# Fitting a minibinder to an ArsR-family regulator

How can one small protein match a surface that mixes acidic side chains, oily helical faces and loops with exposed backbone? Each calls for different chemistry, and any polar group buried along the way needs a partner to replace water. This site belongs to an ArsR-family DNA-binding transcriptional regulator from Cohaesibacter gelatinilyticus.

Target sequence: MDEQMRQQDNADAAFDEDQVKALAALAQNTRLRTFRLLSQAGEQGLVAGVISKDLSVPHNTLSTHLAILTRAGLIRQSKEGRNVRYFVRRDRVQSLVTSLLQDCRKE

Starting 85-residue minibinder: GFEERLKALVEVLREVLPERFLKRLERIGSRIIRAAEKDPGGNLKDAERLIFSLMKALGLQVTRDEKKRERIRKRYERIMEEIDS

All structures and binding outcomes here are computational predictions, and none comes from an assay. Each candidate edits the baseline, meaning the best design so far, and its edits carry forward only if it becomes the new baseline.

## 1. F21Y

Q: Would F21Y be preferred over the starting design for engaging the target?

A: Yes, it is predicted to bind far better. On binder helix 2, Phe21 rests against target Asp103 and Cys104. Tyrosine keeps both contacts and adds a hydrogen bond to the target's Leu100 backbone. Its hydroxyl probably anchors the ring, although nearby binder arginines also change partners. F21Y enters the baseline.

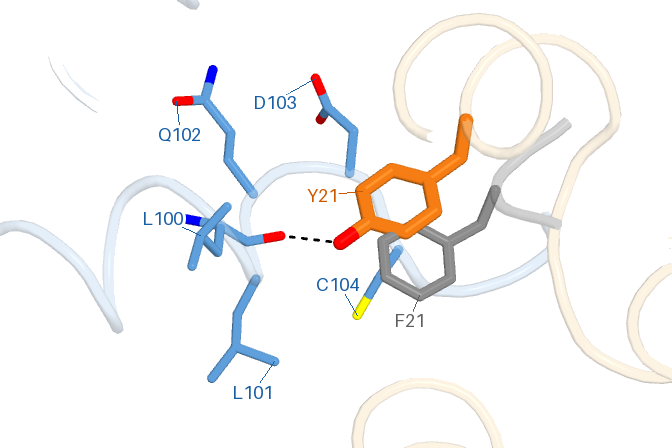
F21Y beside target Leu100 to Cys104, with the old side chain gray, the new one orange and target residues blue. Dashes in these pictures mark polar contacts in a single prediction; the text counts only contacts that most of the models share.

## 2. Y21M

Q: Does Y21M show enhanced affinity over the baseline?

A: No, predicted affinity is greatly diminished. Methionine still touches target Asp103 and Cys104, but the bond to the Leu100 backbone disappears. Flexible hydrophobic packing seems a poor substitute for a rigid ring carrying a hydrogen-bond donor.

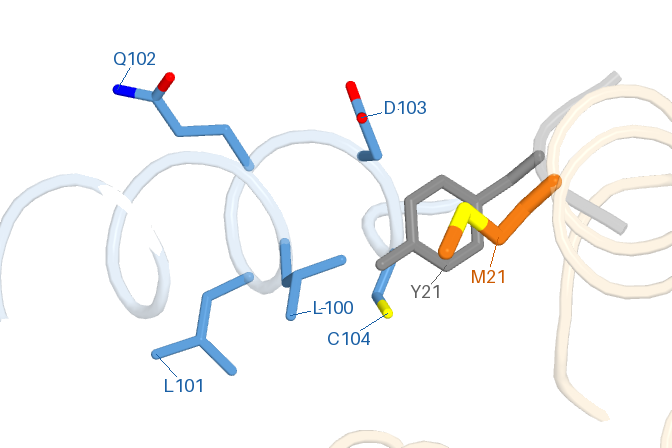
Y21M beside target Leu100, Asp103 and Cys104.

## 3. R24H

Q: Does R24H weaken or strengthen association with the target?

A: It greatly weakens the modelled association. Binder Arg24, on helix 2, touches target Phe15, forms a salt bridge with Asp16 and hydrogen-bonds to the Ser99 backbone. The candidate cannot be placed reliably, so its contacts are unknown. Histidine, shorter and mostly neutral, probably lacks the necessary reach and charge.

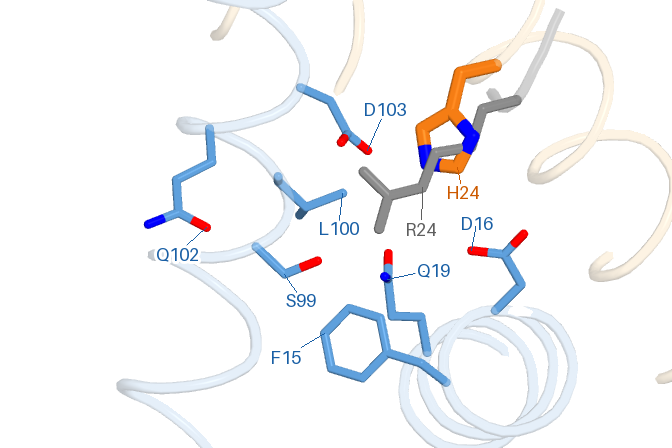
R24H with target Phe15, Asp16 and Ser99.

## 4. E15D+R31Y

Q: Before E15D+R31Y goes on the order sheet, does it hurt binding?

A: Yes, predicted binding suffers badly. Binder position 15, on helix 1, only grazes target Lys106 with either acid. On helix 2, Tyr31 lies against target Val20 and Lys21 but gives up arginine's salt bridge to target Glu17. Losing that charge pair is a plausible cause, though the edits are not separated.

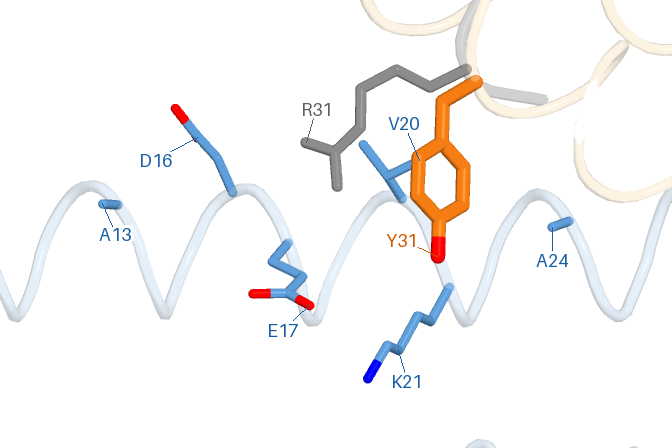
R31Y beside target Glu17, Val20 and Lys21.

## 5. Y21F+R24V

Q: Would Y21F+R24V be preferred over the baseline?

A: No, the baseline is predicted to bind far better, and the candidate has no dependable bound structure. The edits remove both the hydroxyl that reaches target Leu100 and the arginine linking target Asp16 and Ser99. Either loss may contribute.

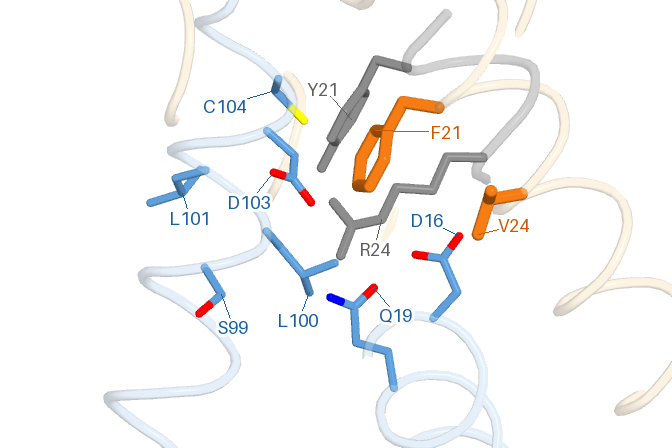
Y21F+R24V with target Asp16, Ser99, Leu100 and Cys104.

## 6. P18G+Y21F

Q: Does P18G+Y21F enhance affinity?

A: No, computed affinity is diminished. Pro18, in a binder loop, lies along target Cys104, Arg105 and Lys106; glycine exchanges this packing for a backbone hydrogen bond with Cys104. Binder Phe21 touches target Leu100 and Cys104 without tyrosine's hydrogen bond. A looser loop and the missing hydroxyl could both matter.

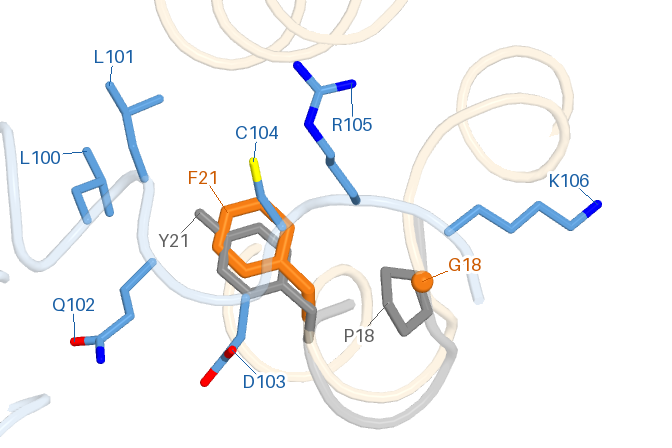
P18G+Y21F beside target Leu100 to Lys106.

## 7. Q61H

Q: Does Q61H weaken or strengthen the association?

A: It strengthens the predicted association. Gln61, on binder helix 3, only brushes target Leu101 and Arg105, whereas histidine settles against Leu101. Its flat ring probably offers leucine a better packing surface than a flexible amide does. Q61H joins F21Y in the baseline.

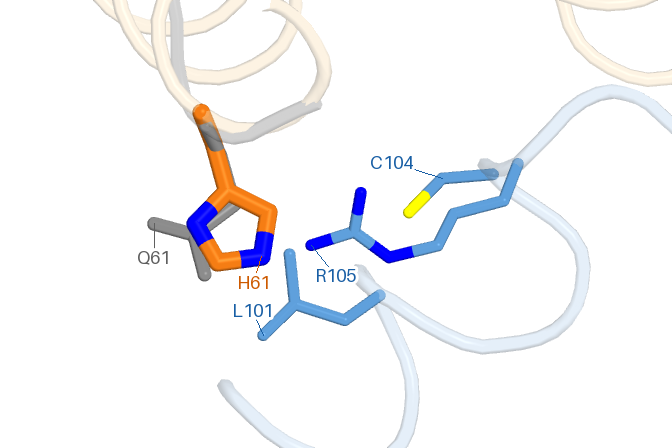
Q61H near target Leu101, Cys104 and Arg105.

## 8. R14Q+D46E

Q: Before we order R14Q+D46E, does it hurt binding?

A: Yes, modelled binding suffers. On binder helix 1, position 14 keeps its backbone bond to target Lys106. On helix 3, Glu46 retains aspartate's contacts with target Asn29 but loses Gln28, while binder Leu50 leaves target Leu23. The longer acid may disturb the local fit, but its effect is not isolated.

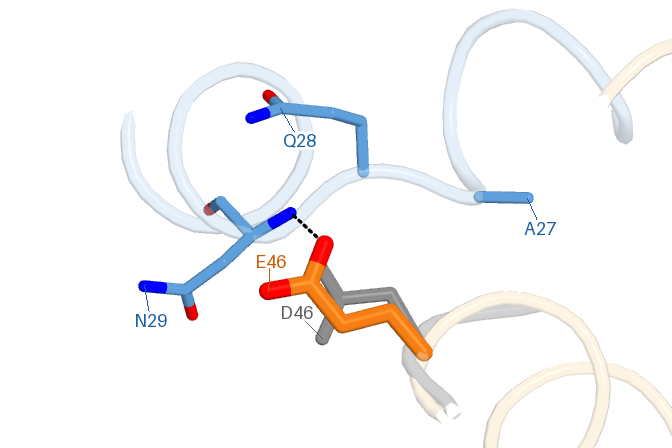
D46E beside target Ala27, Gln28 and Asn29.

## 9. H61I

Q: Would H61I engage the target better than the baseline?

A: No, the baseline is expected to bind better. Where histidine sits against target Leu101, isoleucine only skims Leu101 and Arg105. As with glutamine, the contact is marginal, suggesting that shape matters more here than oiliness.

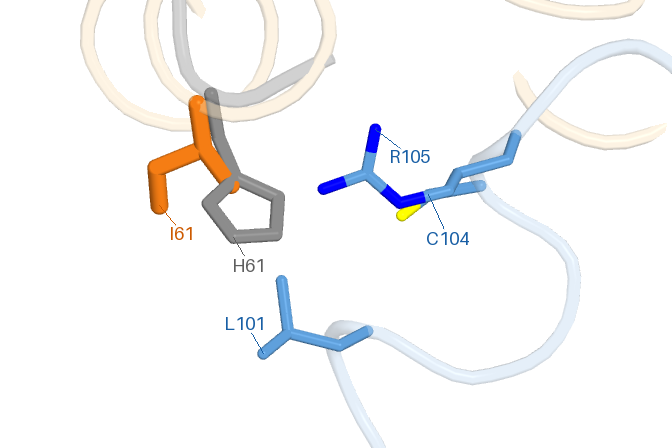
H61I near target Leu101, Cys104 and Arg105.

## 10. G41A+A47M

Q: Does G41A+A47M show enhanced affinity?

A: No, predicted affinity falls sharply, and no trustworthy arrangement of the complex emerges. In the baseline, binder loop residue Gly41 bonds through its backbone to target Gln28, and Ala47 on helix 3 scarcely reaches target Ala27. Methionine might crowd that spot, or alanine might alter the loop; the contacts cannot tell us.

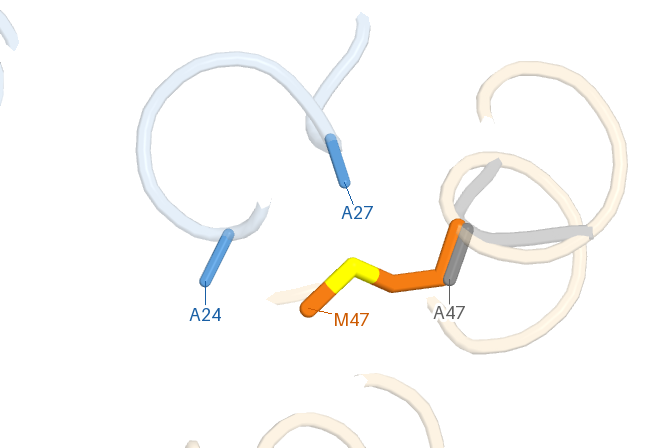
A47M with target Ala24 and Ala27.

## 11. R31F

Q: Does R31F weaken or strengthen the association?

A: It weakens the computed association. Phenylalanine keeps arginine's contact with target Val20 and adds Lys21, but binder Ile28 and Leu54 lose packing elsewhere. Both aromatics tried here remove positive charge near target Glu17. That may matter, although the current baseline shows no salt bridge there.

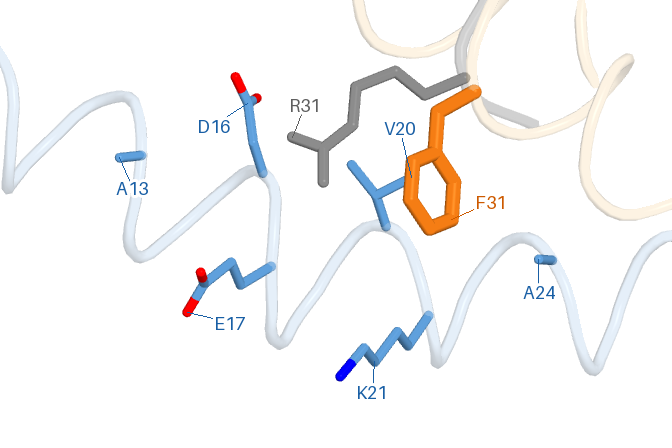
R31F beside target Glu17, Val20 and Lys21.

## 12. L50I

Q: Before L50I goes on the order sheet, does it hurt binding?

A: Yes, predicted binding suffers. Leu50, on binder helix 3, covers target Leu23, Leu26 and Ala27. Isoleucine shifts to target Ala27, Gln28 and Leu32, and binder Asp46 loses its bond to the target's Asn29 backbone. Branching closer to the backbone seems to cover this hydrophobic patch less well.

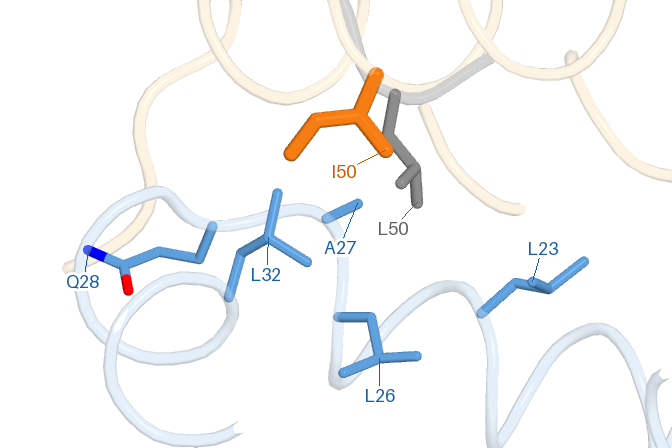
L50I among target Leu23, Leu26, Ala27, Gln28 and Leu32.

## 13. G41L+L50F

Q: Would G41L+L50F be preferred over the baseline?

A: Yes, it is predicted to bind better. Binder Leu41 trades glycine's bond to target Gln28 for packing against Thr64 and His65. Binder Phe50 keeps target Leu23, Leu26 and Ala27 while also reaching Leu32. Broader nonpolar contact probably helps, though neither edit can be credited alone. Both enter the baseline.

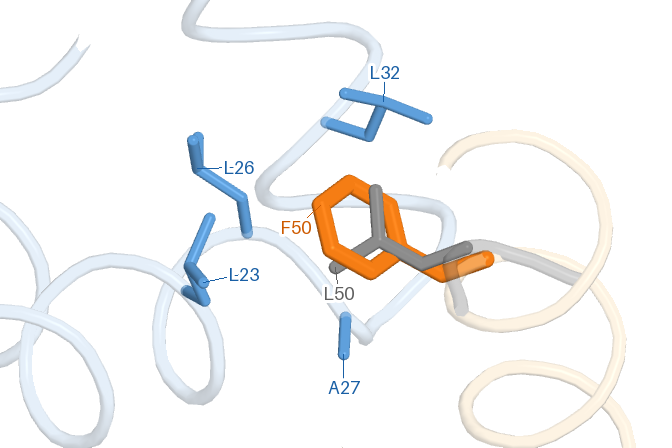
L50F among target Leu23, Leu26, Ala27 and Leu32.

## 14. P18Q+G42Q

Q: Does P18Q+G42Q enhance affinity over the baseline?

A: No, modelled affinity is diminished. Binder Gln18 replaces proline's packing with hydrogen bonds to the backbone of target Cys104 and Arg105. In another binder loop, Gln42 leans on target Gln28, which glycine hardly meets. These gains may not repay the loss of proline's rigidity or glycine's freedom to turn.

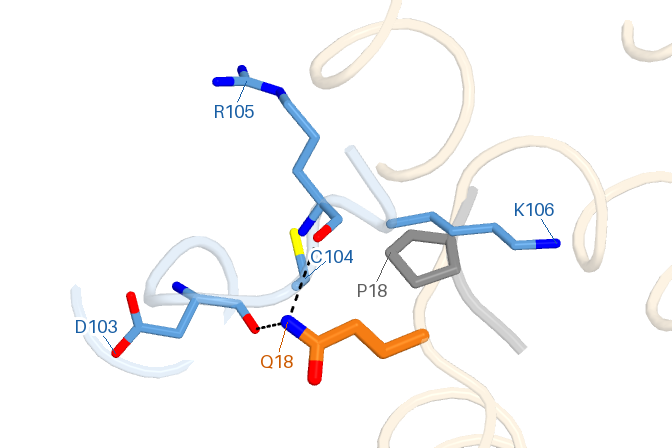
P18Q beside target Asp103 to Lys106.

## 15. E15S

Q: Does E15S weaken or strengthen the association?

A: It is predicted to do neither. Binder Glu15 bonds through its backbone to target Lys106 in this baseline, while serine makes only a glancing contact. That bond appears dispensable, and the baseline stays unchanged.

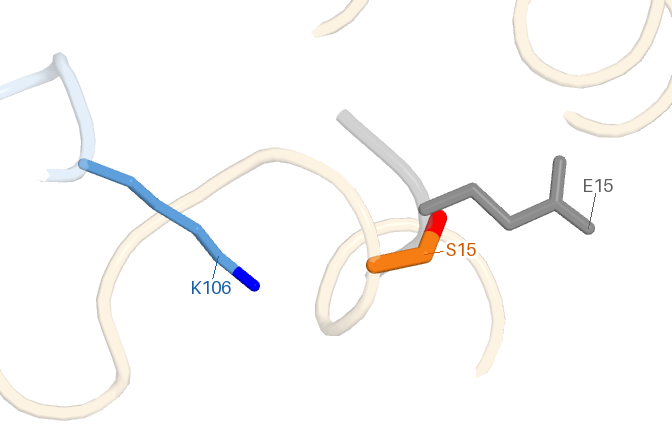
E15S near target Lys106.

## 16. L17A+L54A

Q: Before we order L17A+L54A, does it hurt binding?

A: No, the predicted effect is essentially neutral. Binder loop position 17 loses most of its contact with target Cys104, and position 54 on helix 3 releases target Leu23 and Leu100. New contacts from binder Leu58, His61 and Val62 to target Leu101 or Arg105 may compensate. The baseline keeps both leucines.

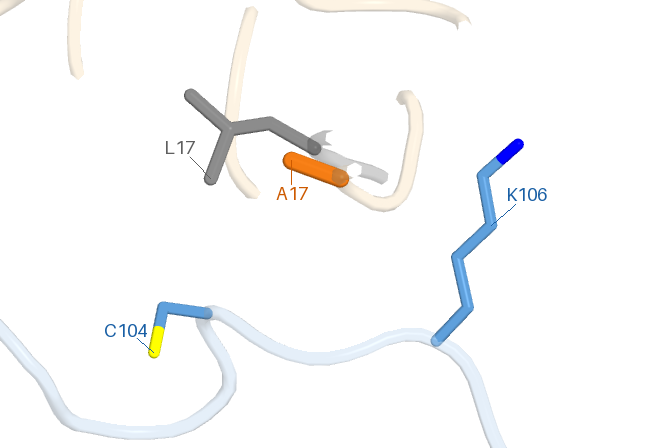
L17A near target Cys104 and Lys106.

## 17. R14D

Q: Would R14D be preferred over the baseline?

A: No, neither is predicted to bind better, so binder Arg14 stays. Both residues bond to target Lys106 through their backbone, which probably explains why even reversing the charge is tolerated.

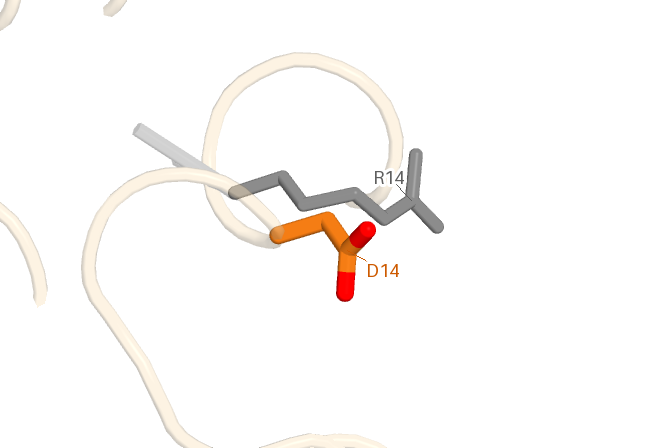
R14D, with no target residue close enough to be drawn.

## What the target wants

The best design carries F21Y+G41L+L50F+Q61H and is predicted to bind far better than the start, with a confidently modelled interface.

Final sequence: GFEERLKALVEVLREVLPERYLKRLERIGSRIIRAAEKDPLGNLKDAERFIFSLMKALGLHVTRDEKKRERIRKRYERIMEEIDS

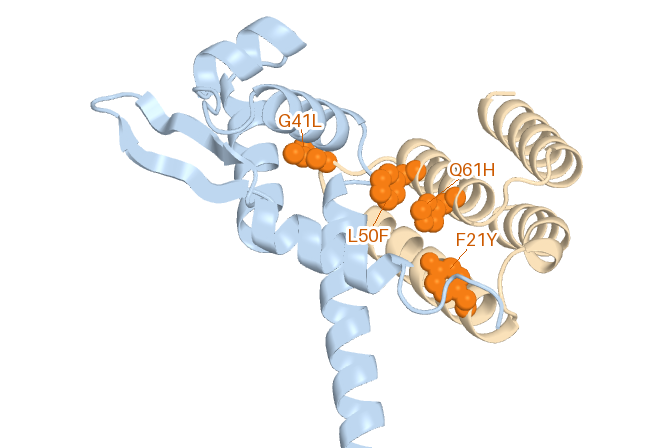
The whole final complex, with the target pale blue, the binder pale orange and side chains that differ from the start as orange spheres.

On binder helix 2, the predictions favor Tyr21, whose ring packs while its hydroxyl reaches the target's Leu100 backbone, and long, positive Arg24 and Arg31 facing target Asp16 and Glu17. On helix 3, they favor His61 against target Leu101 and Phe50 across the target's leucine patch, the latter together with binder loop residue Leu41. Binder Pro18, Gly42, Asp46 and Ala47 look worth keeping, though that evidence comes only from paired edits.

The predictions disfavor removing the binder's hydroxyl at 21 or arginine at 24, placing aromatics at 31, and using isoleucine at 50 or 61. They leave more freedom at binder positions 14 and 15, where the backbone makes the contact, and tolerate alanines at 17 and 54 together.